# Substitutions in a nanobody designed against TusA

The binder covers one flank of the sulfurtransferase TusA from Pseudomonadota: a β-strand, the helix beside it and part of the neighboring sheet. Hydrophobic side chains line the space between strand and helix, with charged residues nearby. Structures and binding changes here all come from computation, and nothing has been measured at the bench.

Target sequence: MYCPEPVMLLHNKIRDIAEGDLLRVIATDPSTERDIPKFCLYLGHELLETGQDGDRYVYLIKKKAET

Starting nanobody (VHH): QVQLVESGGGLVQAGDSLRLSCAASGRPISGDTIGWFRQALGKEREFVAVILRSGSSTYYTDSVKGRFTISRDNAKNTVYLQMNSLKPEDTAVYYCARIPEIDLSSRSLDDDGYYWGQGTQVTVSS

Folding the sequences together gives this model.
Amino acid sequence: MYCPEPVMLLHNKIRDIAEGDLLRVIATDPSTERDIPKFCLYLGHELLETGQDGDRYVYLIKKKAET
Amino acid sequence: QVQLVESGGGLVQAGDSLRLSCAASGRPISGDTIGWFRQALGKEREFVAVILRSGSSTYYTDSVKGRFTISRDNAKNTVYLQMNSLKPEDTAVYYCARIPEIDLSSRSLDDDGYYWGQGTQVTVSS
Repeated sequence: MYCPEPVMLLHNKIRDIAEGDLLRVIATDPSTERDIPKFCLYLGHELLETGQDGDRYVYLIKKKAET
Repeated sequence: QVQLVESGGGLVQAGDSLRLSCAASGRPISGDTIGWFRQALGKEREFVAVILRSGSSTYYTDSVKGRFTISRDNAKNTVYLQMNSLKPEDTAVYYCARIPEIDLSSRSLDDDGYYWGQGTQVTVSS
């Protein structure tokens, strides 16, 4: 699993939510535009939104049922 | 700390409309992402709709697209779910919830977690 520091924090938080639940993610690092979609693809989570809110990158993830 | 209370459920006939309300107390929810979920008897809870804090971004599960509209009124600290063209398959307990958020740039978690209301029953008869 690719685990740069921002993605490691995301991985830890997703463990705390139930399958099918949503998590909103905010970042300032533009590399997350590459890394978060990769994370979702590799782990089977659904990426519902990517976008920007001011100078921050925003993501909405739905946790998949696969373990 | 926020508390969420759903209201507006009831028994209606297929084709009818209902508007659910999710009223928040304790603090403003204008900065929160709020979602509606539902759970039919004997089924797992499922996502229905979500509205981001910008208010311009909404997402819906496929079975409700075109029929349901999520909206927010920050002055009333309330999120709504307008449900049109209701079907018996929409019968469920509807919950609103605050969607948790993580800020990767600060390394600090906004660890409020999910806040769930107690739910409001919607029953659609044929």

Numbering is sequential along each chain, without an antibody scheme. Initially, the binder's CDR3 residues P100, I102 and L104 form backbone hydrogen bonds with target R24 and I26. Binder F47 and V50 rest on target L22, while framework R45 pairs with target D21.

Every substitution is in the binder. Each variant is compared with the parent sequence, meaning the best design up to that point.

## I99M and L104I

Binding-wise, this CDR3 variant is predicted to be impaired. Binder I99 touches target L22 and L23, whereas methionine reaches only L22. Isoleucine at 104 keeps leucine's contacts with target P6, V25 and A27. The lost L23 contact may matter, but so may the altered branching at 104. The parent stays.

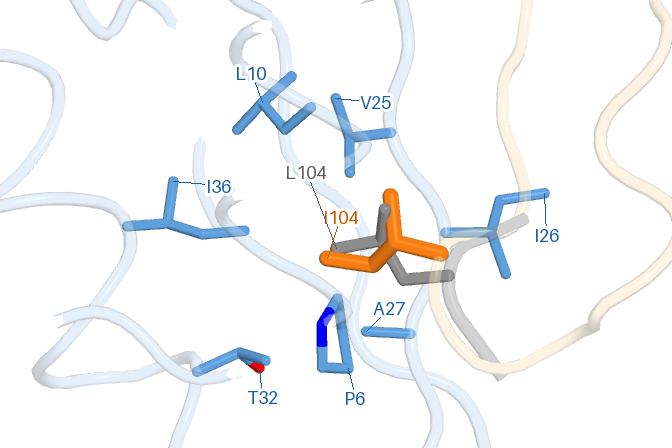
L104I near target P6, V25 and A27, with the old side chain gray, the new one orange and target residues blue. Each close-up shows one of several predicted models, with close polar atoms joined by dashes; some don't hold up in repeat predictions, and the text doesn't count them.

## P100Y and D111I

This CDR3 pair is worth a look, because it impairs predicted binding. Tyrosine keeps the backbone bond to target R24 but leans on I17 instead of L23. Binder I111 lies against target K13, which aspartate only grazed. Losing proline's rigidity or the negative charge near that lysine could be responsible. Neither is kept.

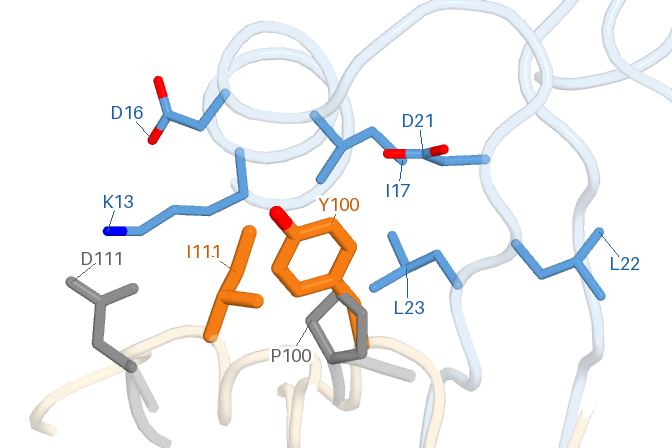
P100Y and D111I beside target K13, I17 and L23.

## P100N and I102G

Together, P100N and I102G render the binder far less potent in the prediction. In the parent, both CDR3 residues pair with the target strand, and I102 nestles among target L9, K13, L23 and V25. The variant cannot be placed reliably, so its contacts are unknown. Removing a hydrophobic anchor while loosening the loop is a plausible cause. Both are dropped.

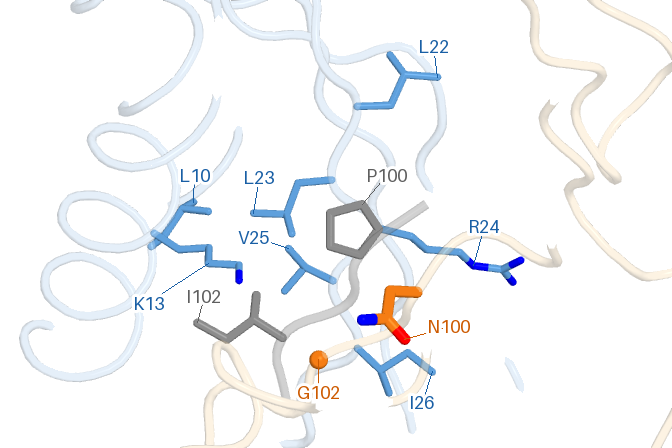
P100N and I102G with target K13, L23, R24 and V25.

## D103N and S105Q

Set against the parent sequence, this CDR3 variant matches it in predicted binding. Asparagine touches target I26 just as aspartate does. Glutamine extends serine's T28 contact to target A27 and D29 and adds backbone hydrogen bonds there, perhaps too exposed to water to pay off. The parent stays.

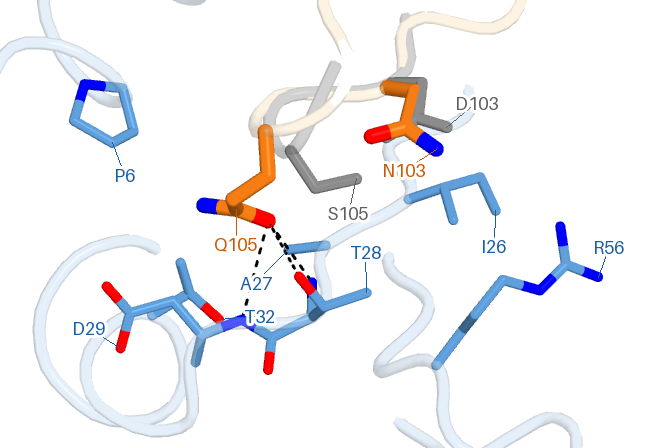
D103N and S105Q near target I26, T28 and D29.

## T33D and S57R

Where T33D in CDR1 and S57R in CDR2 are made, predicted affinity climbs sharply. The old threonine and serine hardly reach target R24 and E49, respectively. Their replacements form salt bridges with those residues, and binder Y59 also gains a hydrogen bond to E49. Charge complementarity probably explains the gain, though the shares are not separable here. This becomes the parent sequence.

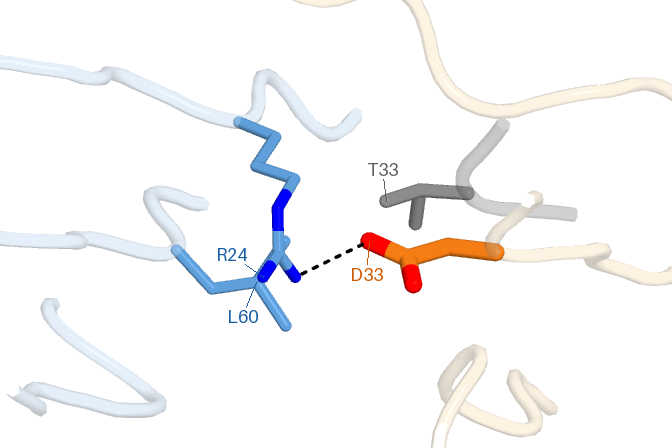
T33D beside target R24 and L60.

## D33I and D103R

Predicted binding is severely impaired in this variant. Isoleucine still touches target R24 but cannot form the salt bridge. In CDR3, D103 lies on target I26 and, in this parent, pairs with target R56. Arginine loses that pairing and most of the I26 contact. Removing two acids that face arginines probably costs the binder, and both substitutions are dropped.

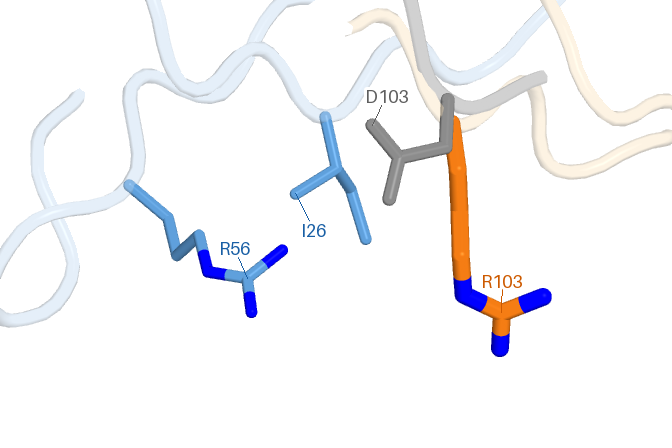
D103R near target I26 and R56.

## R53Y and L104F

These two deserve a look, because they greatly weaken modelled binding. In CDR2, tyrosine removes a positive charge near target R24 and hydrogen-bonds to target D53. Phenylalanine touches the same target residues as leucine: P6, L9, L10, V25 and A27. The contacts don't explain the loss, although a rigid ring may fit poorly at 104. The parent stays.

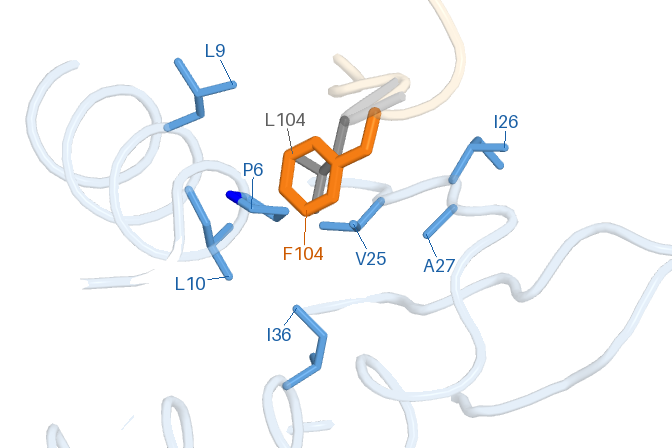
L104F among target P6, L9, L10, V25 and A27.

## D110Q and Y114V

This CDR3 pair leaves the binder neither more nor less potent in the prediction. Position 110 has no lasting target contact with either side chain. Valine gives up tyrosine's contacts with target I17, D21 and L22, including a hydrogen bond to the L22 backbone, which suggests they contribute little. Neither is carried forward.

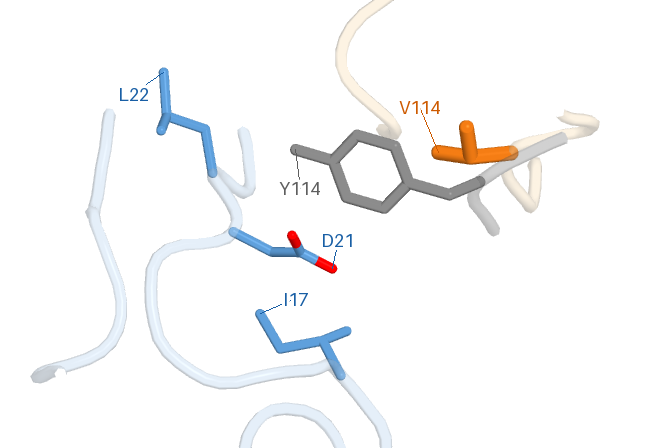
Y114V beside target I17, D21 and L22.

## L109F and D110Y

In predicted binding, this variant stands level with the parent sequence. Neither CDR3 position engages the target consistently, before or after. The aromatic rings presumably find no surface to bury themselves against, and the parent stays.

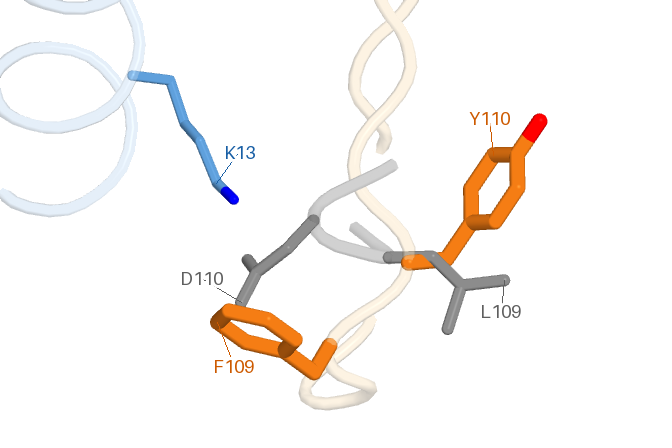
L109F and D110Y with target K13.

## D33S and R57S

With D33S and R57S, expected affinity slips. The serines only brush target R24 and E49, so both salt bridges disappear, as does binder Y59's hydrogen bond to the target L48 backbone. This supports the value of the charged pair without separating its members. D33 and R57 remain.

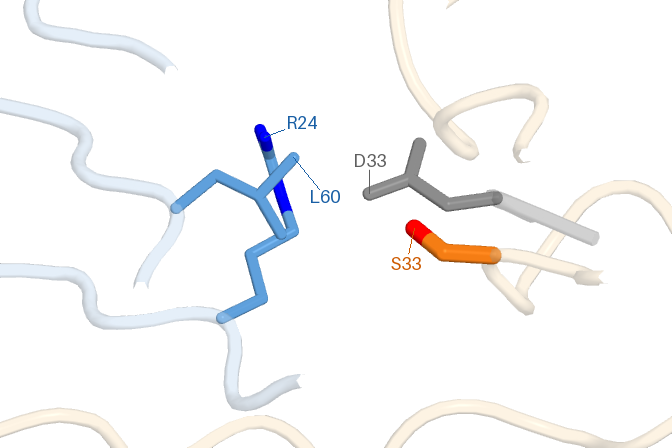
D33S beside target R24 and L60.

## D33S and L104I

As for binding, this variant is predicted to be impaired. Serine again loses the salt bridge to target R24, this time with binder R57 in place. Isoleucine keeps the backbone bond to target I26 but misses L9 and L10, which leucine reaches in this parent. Either loss could account for the result, and neither substitution is kept.

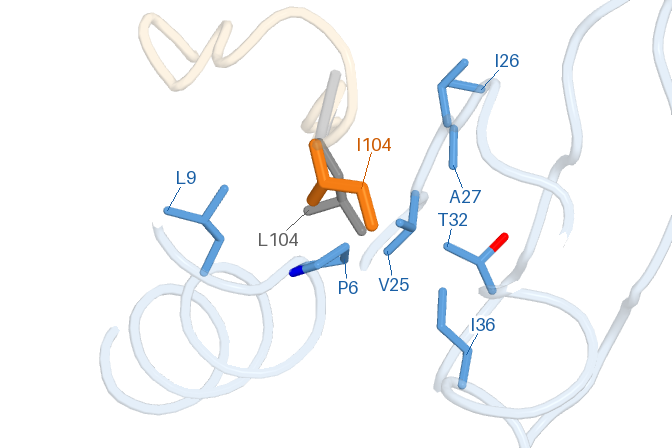
L104I near target P6, L9, V25 and A27.

## I102F and D110W

This CDR3 pair merits a look, because it doesn't move predicted binding. Phenylalanine keeps the backbone bonds and the contacts with target L10, K13 and L23, trading V25 for L9. Tryptophan reaches target L9 and K13, which aspartate did not, while binder E101 loses its salt bridge to R24. Gains and losses may cancel. The parent stays.

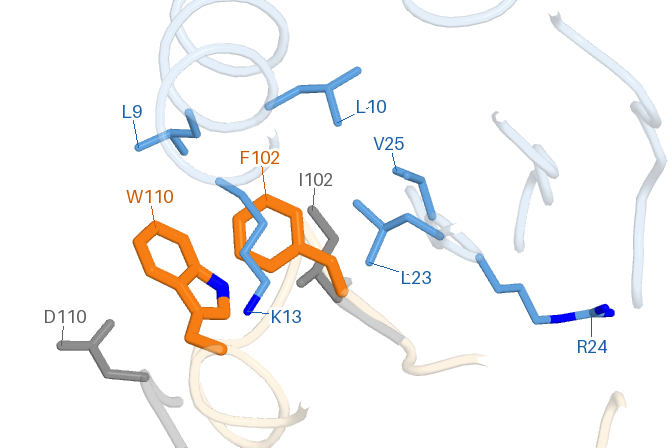
I102F and D110W near target L9, L10, K13 and L23.

## D33S and S105N

These substitutions render the binder less potent in the model. Asparagine adds hydrogen bonds to target T28, which binder S105 merely touches, but the salt bridge from position 33 to R24 is gone. Every variant carrying D33S has fallen behind, making it the likelier cause. Both are dropped.

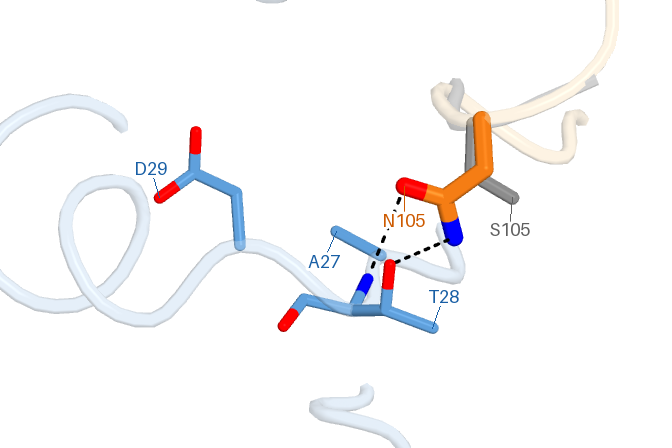
S105N beside target A27, T28 and D29.

## E101V and I102L

Compared with the parent sequence, this CDR3 variant outperforms it in predicted binding. Valine gives up glutamate's salt bridge to target R24 but still lies against R24 and I26. Leucine keeps the backbone bonds and touches target L10, K13 and L23, though no longer V25.

The contacts alone don't explain the gain. Valine's preference for strand geometry may help while binder D33 satisfies R24, or leucine may simply fit better. Both enter the parent sequence.

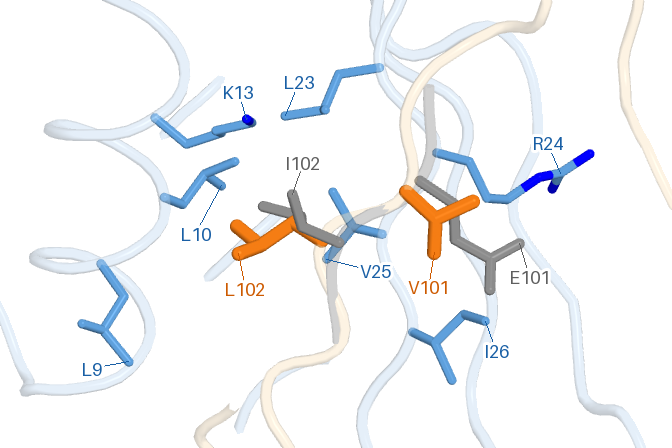
E101V and I102L near target L10, K13, L23, R24 and I26.

## L52G and L104A

When L52G and L104A are made, computed affinity falls. In CDR2, glycine loses leucine's contact with target L60. Alanine at 104 keeps the backbone bond and P6 but no longer reaches target L9, V25 or A27. Both probably leave hydrophobic surface uncovered, and the leucines stay.

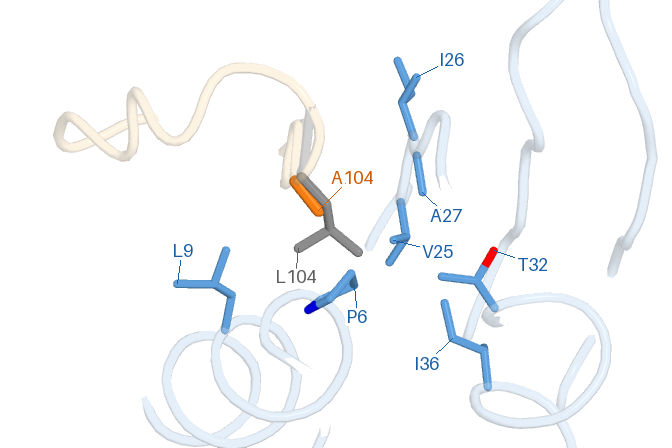
L104A near target P6, L9, V25 and A27.

## P100D and S105T

On binding, this CDR3 variant is predicted to be impaired. Aspartate keeps proline's contacts and forms a salt bridge with target K13, but binder D111 loses its own bridge to that lysine. Threonine extends serine's T28 contact to target I26 and A27. Exchanging one bridge for another may not repay the loss of proline's rigidity. The parent stays.

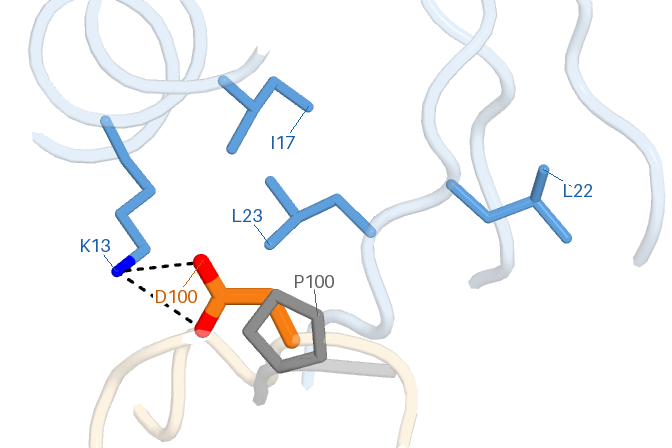
P100D near target K13 and L23.

## D33W and L104W

The double tryptophan variant is worth examining, because it badly impairs predicted binding. Binder W33 spreads over target R24, V58 and L60 but forfeits the salt bridge. W104 loses target L9 while reaching V7, L10, T32 and I36. The lost charge, crowding at 104 or both probably outweigh the wider contact. Neither is kept.

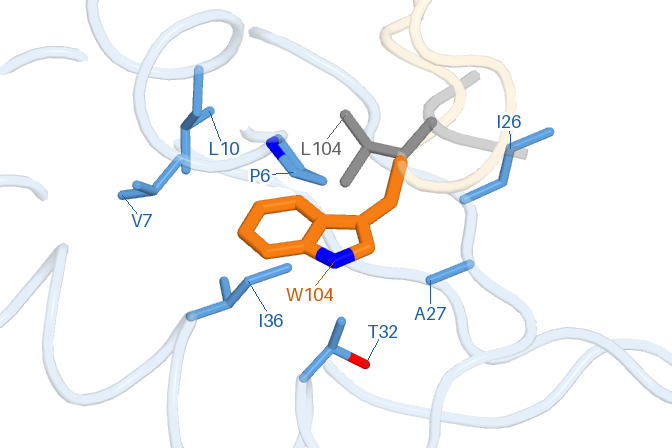
L104W among target P6, V7, L10, T32 and I36.

## L102Y and D103M

This CDR3 pair makes the binder much less potent in the prediction. Tyrosine keeps leucine's contacts with target L10, K13 and L23, and methionine still touches I26, so these contacts offer little explanation. Since phenylalanine was tolerated at 102, a buried hydroxyl is one suspect. Replacing the small polar residue at 103 is another. Both are dropped.

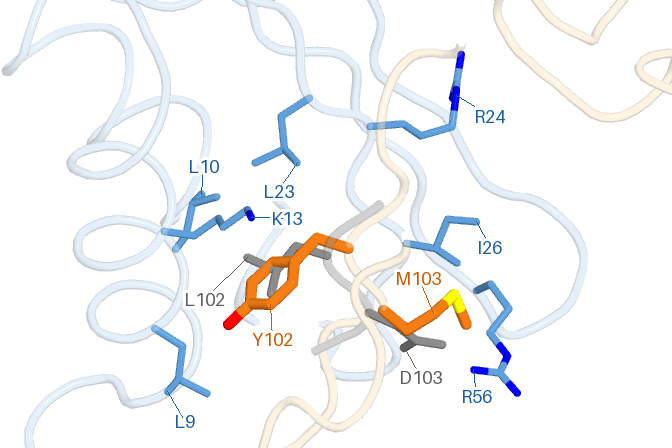
L102Y and D103M near target L10, K13, L23 and I26.

## The resulting design

The best design carries T33D, S57R, E101V and I102L. Its interface is modelled with confidence, and its predicted binding is far better than the starting nanobody's.

Final sequence: QVQLVESGGGLVQAGDSLRLSCAASGRPISGDDIGWFRQALGKEREFVAVILRSGSRTYYTDSVKGRFTISRDNAKNTVYLQMNSLKPEDTAVYYCARIPVLDLSSRSLDDDGYYWGQGTQVTVSS

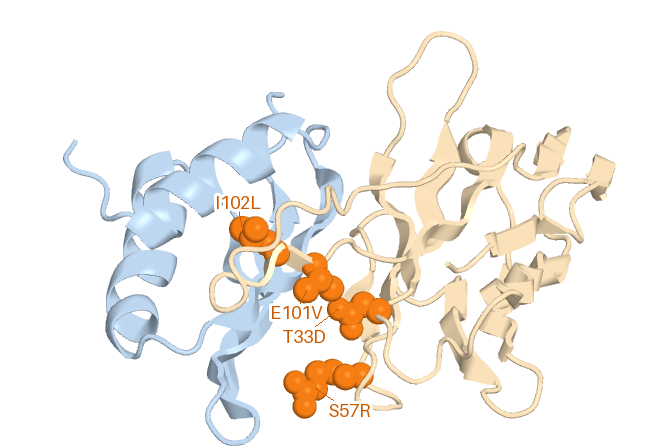
The final complex, with the target pale blue, the binder pale orange and side chains that differ from the start as orange spheres.

## What TusA wants from a binder

The predictions favor a CDR3 that pairs its backbone with target R24 and I26 and sets hydrophobic side chains between strand and helix. That means proline at binder 100, valine at 101 together with leucine at 102, and leucine at 104. Position 102 also accommodates isoleucine or phenylalanine. Position 103 seems to suit aspartate or asparagine.

Around this core, they favor complementary charges: binder D33 facing target R24, and R57 facing E49. The final model also retains binder R45 against target D21 and D111 against K13, with F47, V50 and I99 covering target L22.

They disfavor removing the acid at 33, replacing P100, putting glycine or tyrosine at 102, placing long side chains at 103, and changing the size or branching of L104. Extra contacts at 105 and 110, or an aromatic ring at 109, bring no predicted benefit. Because substitutions always came in pairs, these preferences are inferences, firmest where a position was varied repeatedly.